Target: polymer-forming cytoskeletal protein from Planctomycetota, possibly a single domain: MRLNLGTAVGFSLTLMAAVPMVHADDYVCNGYCELGPDDEVDNLIVEEGATAVLNGTRVDANIFVRDGATLEATNIYVGGNIQSDGAASVSVSGSEINGDFQVDNDGAILLKRTFVGGSVQLFENNTGGGDIRVVKNTVEGNVQISSNQARRILVKRNVIDGNLQGESNTPDPKCKGNDVQGDTDGQFEGC

Starting minibinder: MSVSFEEIRRLYRALKRANRGASEERRIALEQLYFAARYIYFAYGPRAALRDLLDAFQDFAADR

Here is the predicted structure of the unmutated complex.
């Protein structure tokens, strides 16, 4: 058990006893939900067909975006990963993701002005006429974009500590202004 | 024939449908298994033990 210095449980006096760590609960978004800067959850589950709109929210663990769901997140913190298979749309802006951004969607993807402590992995997305945009991010791991079908695949102005790599995307990704510390491979060679 | 990651993804998506009524704990476990398998596939490519990954999903199915 770890003390959180920002938590004092119901006392007017200084206590020497250990205070239990407050653990946020999982939150299941059904239908439509909005979470703001005063909200802290453990895992966020965006249930099938639901829309979650997050502004300034703290997610201590993972975000799961399920079939047909929509995530619109601005200025959030995610302690773990964002993981999505089959979602209708995932949009993350101005945010911090400590882990990975892993998306296999049936719809559009936006990741912009976001710090990713792990890797960005976009695989077998079929957006149905939507865009895949990865723009102005800082990624400490790799950016791996393979086997996607979209209207456009834009990878621009990112700072990538690892590699920028991928194959079998349709159309060929358009990339510009990336600062890649590792290698650029596959369809991203010379990016 | 050899196992492809596309086959693993098809099984995963079938299991997602079959488990819509399961506990959130079981549904999350399935999701985490899939994304771990994807990470392994991206990391190792042709060297990934795709048969073993497929077997893990089949074992998940048999547990319920």

Every structure and every effect on binding below is computed, not measured.

Binder Y39, on helix 2, only grazes target D100, Q102 and Q121. Would Y39->R hurt the binder's grip?

Prediction: No, it would improve it. R39 forms a salt bridge with D100 and a hydrogen bond with Q102, and the backbone of binder F35 also bonds to Q102. A long, positive side chain probably suits this acidic, polar spot better than a ring. This mutant becomes the running best.

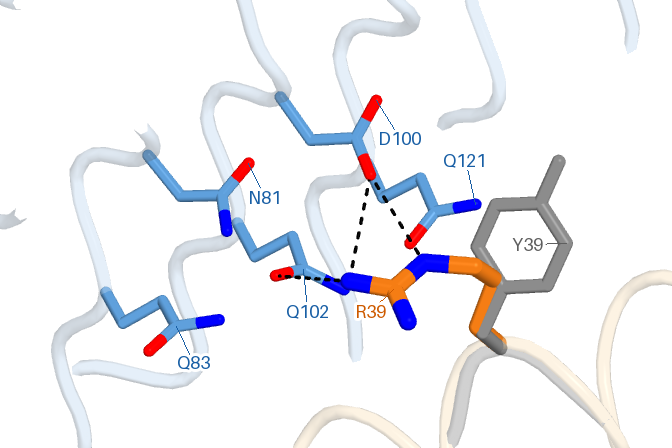
Y39->R near target D100, Q102 and Q121, with the old side chain gray, the new one orange and target residues blue. The close-ups each come from a single predicted structure, whose polar contacts are dashed; a bond that most other predictions lack is treated as absent in the text.

Binder A18, on helix 1, has no lasting contact with the target. Suppose A18->E were introduced into the running best. What would happen to binding?

Prediction: Probably little change. E18 makes no lasting contact either, so its charge likely sits too far away to matter. The mutation is not kept.

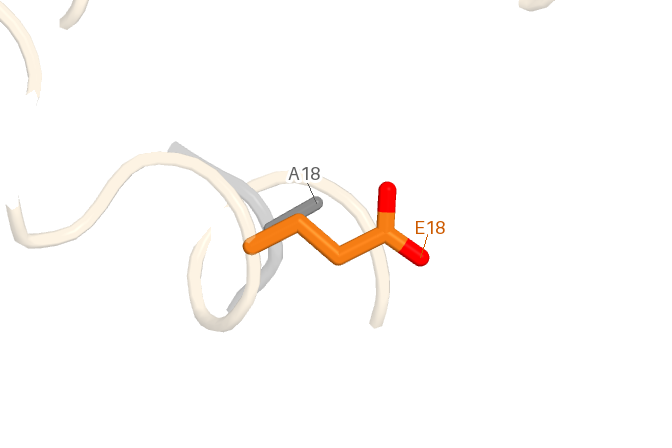
A18->E, with no target residue close enough to draw.

Binder R13, on helix 1, pairs with target D85 and D106. On helix 2, E24 and E31 both pair with target R66 and rest against V28 and F64, respectively. With R13->P/E24->K/E31->S, does the binder become less sticky?

Prediction: Yes, far less sticky, and no reliable bound arrangement emerges. Proline may disrupt helix 1, and all three positions give up the charges behind their salt bridges, but the blame cannot be divided. The running best stands.

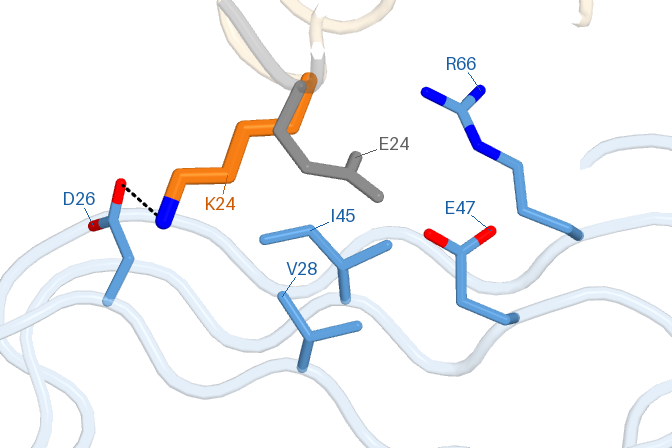
E24->K near target V28, E47 and R66.

Binder R38, on helix 2, forms salt bridges with target D104 and E124 and lies against F123. Does R38->V affect binding?

Prediction: It doesn't appear to. V38 still touches F123, while binder R9 and R13 pick up D104, although R9 loses other bonds. The charge at 38 seems dispensable when nearby arginines can cover the acidic patch. The running best keeps R38.

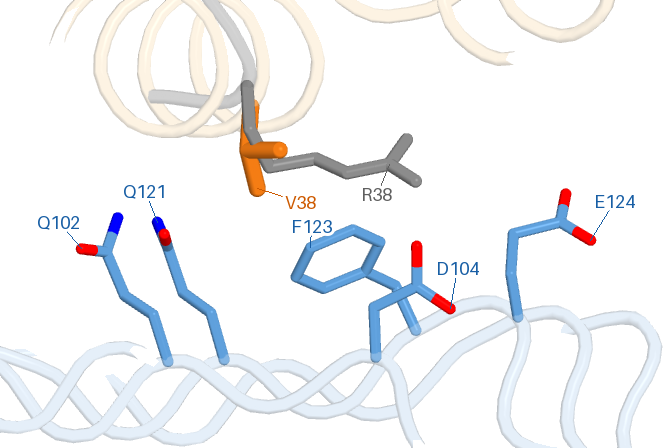
R38->V near target D104, F123 and E124.

Binder R9, on helix 1, pairs with target D85 and E124 and bonds to the backbone of D104 and E124. Binder R27 pairs with target E47, and binder Y34 hydrogen-bonds to D104. Would R9->Y/R27->N/Y34->H hurt the grip?

Prediction: Yes, it would weaken binding severely, leaving no trustworthy model of the complex. Removing two positive charges that face acidic residues is a plausible cause, though no mutation is isolated here. None is kept.

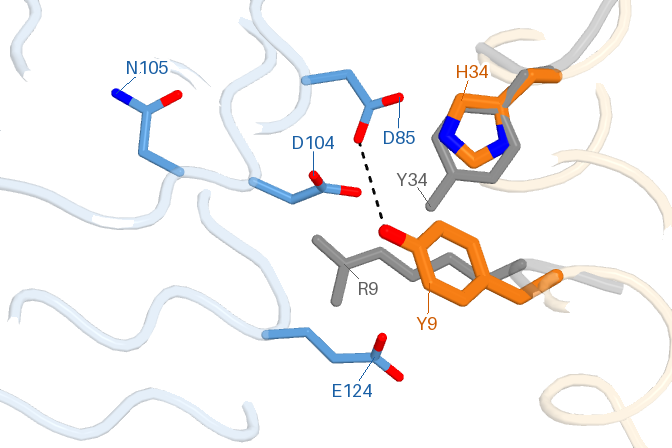
R9->Y/Y34->H near target D85, D104 and E124.

Binder R20, in the loop between helices 1 and 2, pairs with target E48 and D67. Binder E24 pairs with R66, and binder F35 covers target Q83, S84, D85 and Q102. Suppose R20->Q/E24->D/F35->L were introduced. What would happen?

Prediction: Binding would probably weaken greatly. Q20 just brushes E48, and the shorter D24 loses R66 while staying near the like-charged E47. L35 touches target N81, Q83 and Q102 but leaves S84 and D85. Any of these changes could contribute, and all are dropped.

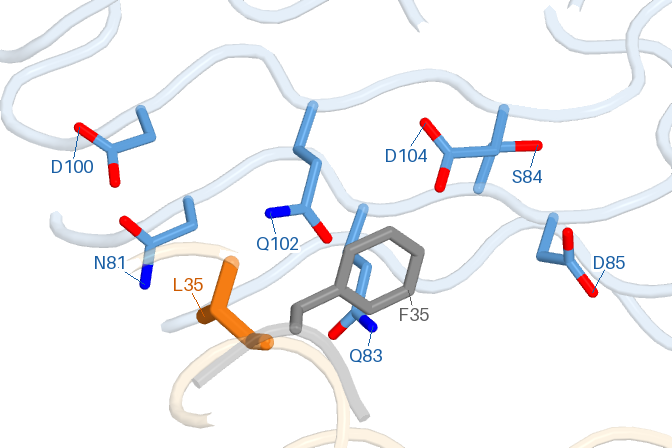
F35->L near target Q83, S84, D85 and Q102.

Binder R9 pairs with target D85 and E124, binder E24 pairs with R66, and binder F42, on helix 2, rests on target F123. With R9->H/E24->R/F42->H, does the binder become less sticky?

Prediction: Yes, much less. H9 makes hydrogen bonds in place of salt bridges, R24 trades R66 for target D26, and H42 still touches F123. The new contacts seem to be poor substitutes, though their separate effects are unknown. The running best is unchanged.

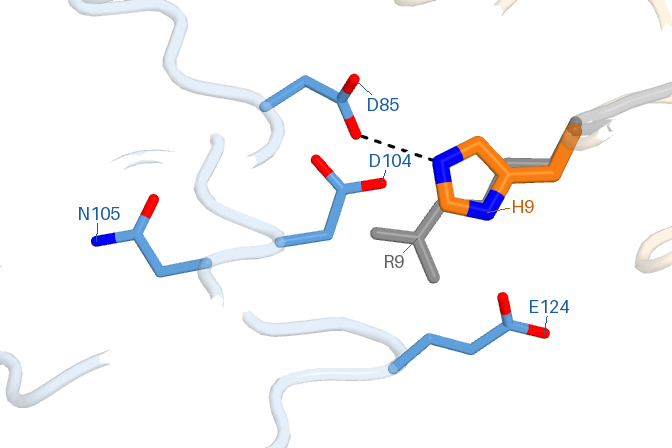
R9->H near target D85, D104 and E124.

Binder R38 reaches target D104, E124 and F123. Tell me whether R38->N affects binding.

Prediction: It seems to: binding weakens. N38 makes only glancing contact with target Q121 and F123. Valine also gave up the salt bridges yet was tolerated, so the likelier problem is a short, polar side chain beside the F123 ring. Asparagine also tends to destabilize helices. It is not kept.

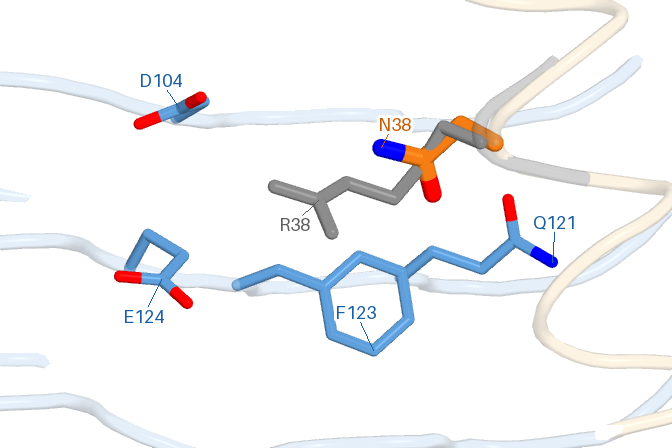
R38->N near target Q121 and F123.

Binder R27, on helix 2, pairs with target E47 and lies against R66 despite their like charges. Would R27->M hurt the grip?

Prediction: Yes, it would weaken binding sharply. M27 loses E47 and scarcely meets R66, and binder R20 no longer nestles against target E48. The salt bridge probably outweighs any repulsion from R66, and a neutral chain cannot replace it. R27 stays.

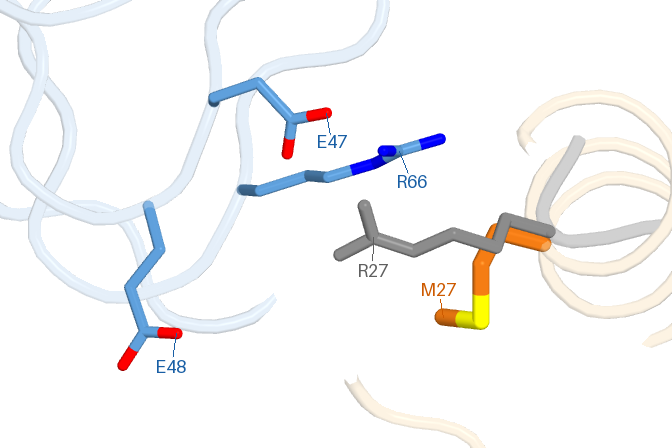
R27->M near target E47, E48 and R66.

Binder F35, midway along helix 2, spreads over target Q83, S84, D85 and Q102. Suppose F35->Q were introduced. What would happen to binding?

Prediction: It would probably weaken. Like leucine earlier, Q35 touches target N81, Q83 and Q102 and leaves S84 and D85. Binder R9 also loses several bonds. Although this surface is polar, a broad ring seems to cover it better than a flexible amide. F35 stays.

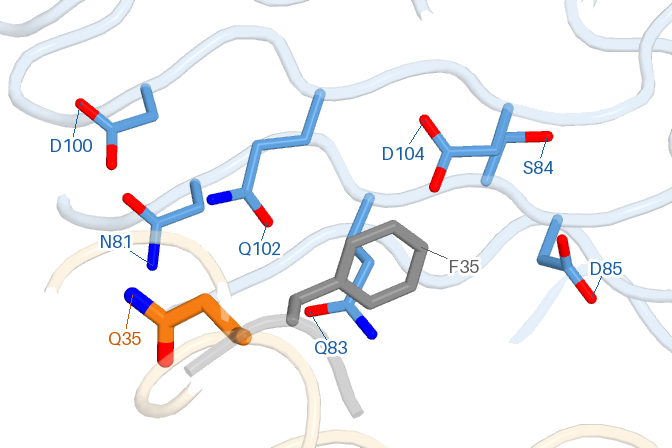
F35->Q near target N81, Q83, S84, D85 and Q102.

Binder R20 reaches from its loop to target E48 and D67. With R20->K, does the binder become less sticky?

Prediction: No, about equally sticky. K20 retains the salt bridge with E48 and loses the one with D67, suggesting that a positive charge near E48 is enough. The running best keeps R20.

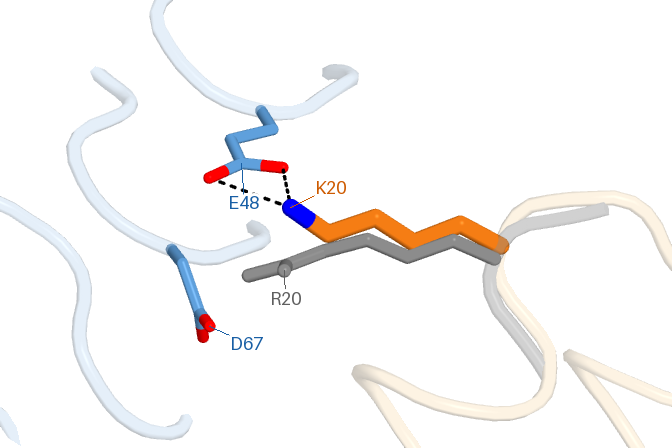
R20->K near target E48 and D67.

Binder R9 links the side chains of target D85 and E124 with the backbone of D104 and E124. Does R9->K affect binding?

Prediction: It seems to: binding weakens. K9 pairs with D104 and E124 but loses D85 and both backbone bonds, and binder R13 loses target D106. Charge alone seems insufficient here, perhaps because arginine's broad tip can engage more partners than lysine's single amine. R9 stays.

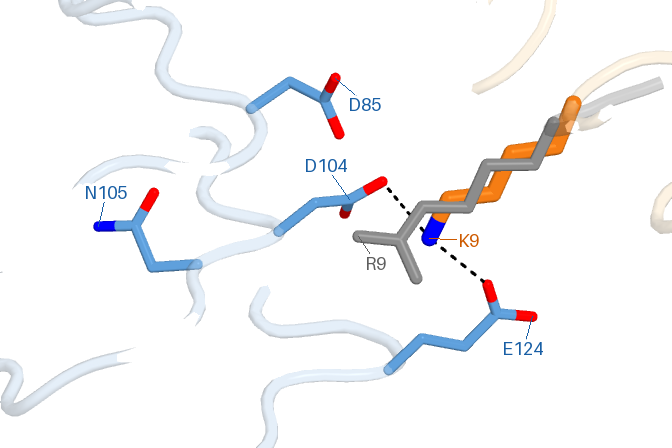
R9->K near target D85, D104 and E124.

Binder E24, early in helix 2, touches target V28 and pairs with R66, but sits close to the like-charged E47. Would E24->M hurt the grip?

Prediction: Yes, it would weaken binding greatly. M24 settles against target D26, V28 and I45 and loses R66, while binder R9, R20 and F35 each lose a polar contact. Added packing apparently cannot replace a polar link to R66. The mutation is dropped.

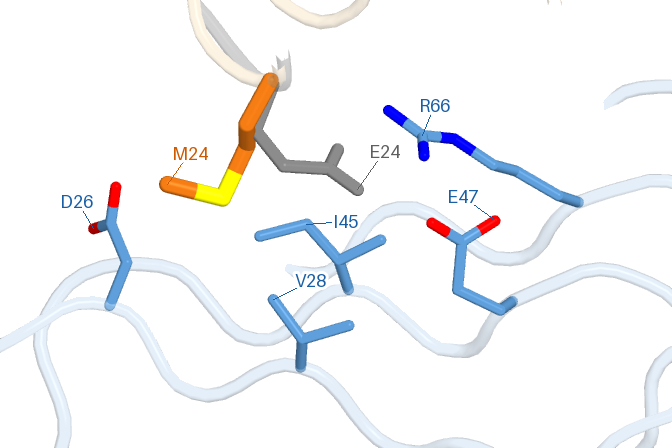
E24->M near target V28, I45, E47 and R66.

Binder I28, on helix 2, sits against the hydrophobic target residues I45 and F64. Suppose I28->T were introduced. What would happen?

Prediction: Binding would probably weaken greatly. T28 touches the same two residues, so its partners alone do not explain the drop. Smaller and more polar, threonine likely buries this patch less well. Elsewhere, binder R13 and R38 each lose a salt bridge. I28 stays.

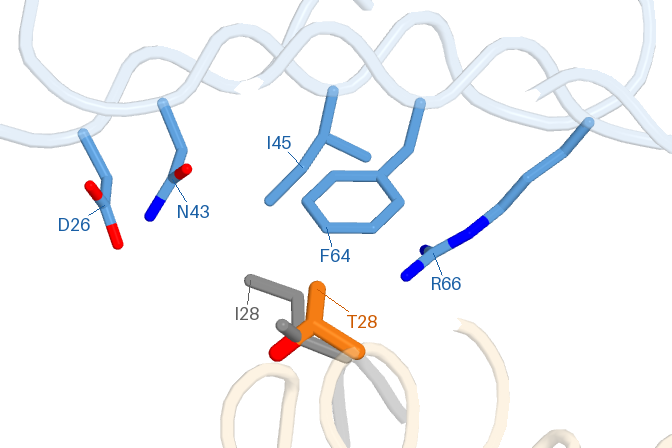
I28->T near target I45 and F64.

Binder E24 lies between target R66 and E47, binder R38 reaches D104, E124 and F123, and binder F42 rests on F123. With E24->Q/R38->V/F42->M, does the binder become less sticky?

Prediction: No, it becomes stickier. Q24 hydrogen-bonds to both E47 and R66, plausibly removing repulsion while preserving the polar link. V38 only skims target Q121, while M42 spans Q121, F123 and Q144, and binder F5 joins in on F123. R38->V alone changed little, which points toward the other two mutations, but neither is isolated. All three join Y39->R in the new running best.

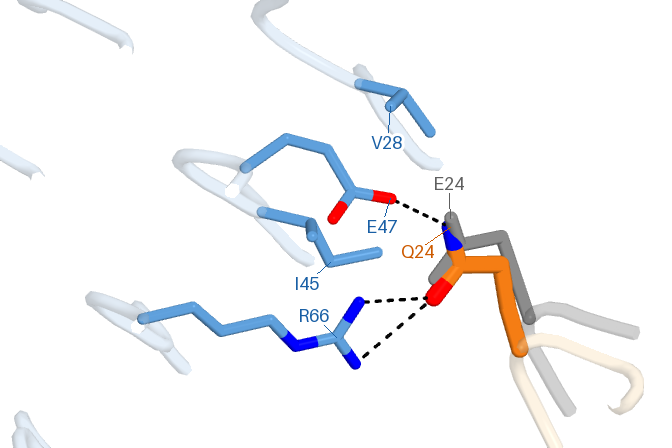
E24->Q near target E47 and R66.

Binder A43, beside M42 on helix 2, has no persistent target contact. Tell me whether A43->N affects binding.

Prediction: It seems to: binding improves. N43 hydrogen-bonds to target Q144. Its amide probably extends the interface to a partner that alanine could neither reach nor bond with. This mutant becomes the running best.

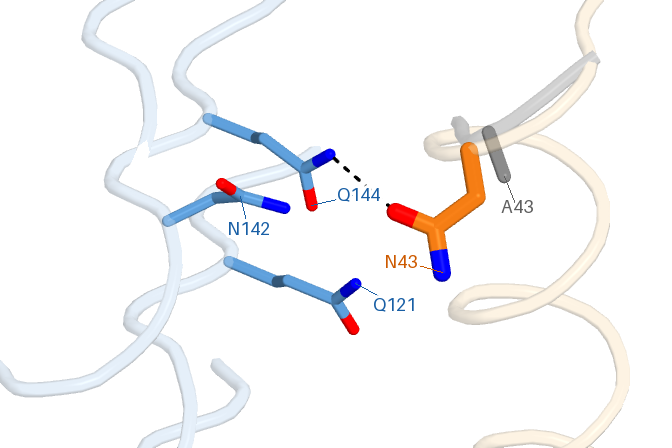
A43->N near target Q121, N142 and Q144.

Binder I28 contacts target I45 and F64, binder Q32 also leans on F64, and binder F60, on helix 3, makes no lasting target contact. Would I28->M/Q32->M/F60->L hurt the grip?

Prediction: Yes, it would weaken binding. M28 keeps both partners and adds target N43, M32 still touches F64, and L60 stays clear of the target. Binder V38, which touches target F123 in the running best, loses that contact. These changes do not clearly explain the result, and none of the mutations is kept.

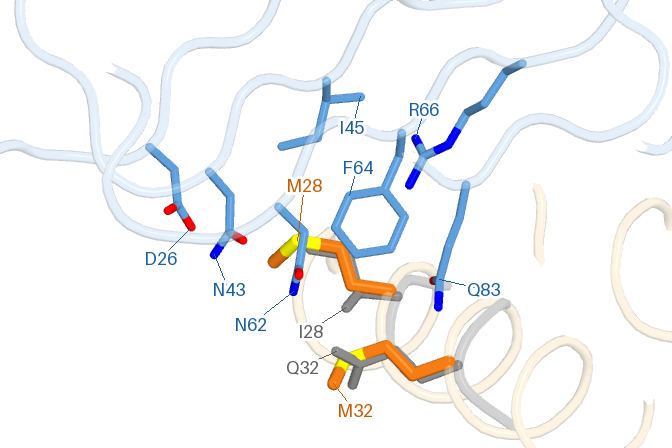
I28->M/Q32->M near target N43, I45 and F64.

The best design overall carries E24->Q/R38->V/Y39->R/F42->M/A43->N and is predicted to bind far better than the start, with a confidently modelled interface: MSVSFEEIRRLYRALKRANRGASQERRIALEQLYFAAVRIYMNYGPRAALRDLLDAFQDFAADR

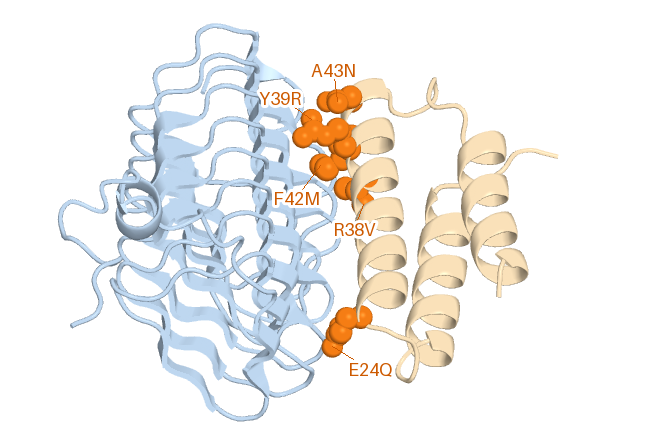
The final complex, with the target pale blue, the binder pale orange and side chains that differ from the start shown as orange spheres.

Against this acidic, strand-rich target face, the predictions favor well-placed positive charges. Binder positions 9, 27 and 39 do best with arginine, facing target D104 and E124, E47, and D100, respectively. Binder R13 and K16 add salt bridges around target D85, though neither was tested alone, and position 20 accepts arginine or lysine beside target E48.

They also favor close nonpolar packing, with binder I28 on target I45 and F64, and the ring of binder F35 over target Q83 to D85 and Q102. Near target F123, binder position 38 accepts valine or arginine, and the best design has methionine at 42. Amides suit the two ends of the helix 2 contact: asparagine at 43 for target Q144 and, on evidence from a combined mutant, glutamine at 24 between target E47 and R66.

The predictions argue against lysine at binder position 9, methionine at 24 or 27, and smaller polar side chains at 28, 35 or 38, even where the replacement still touches the target.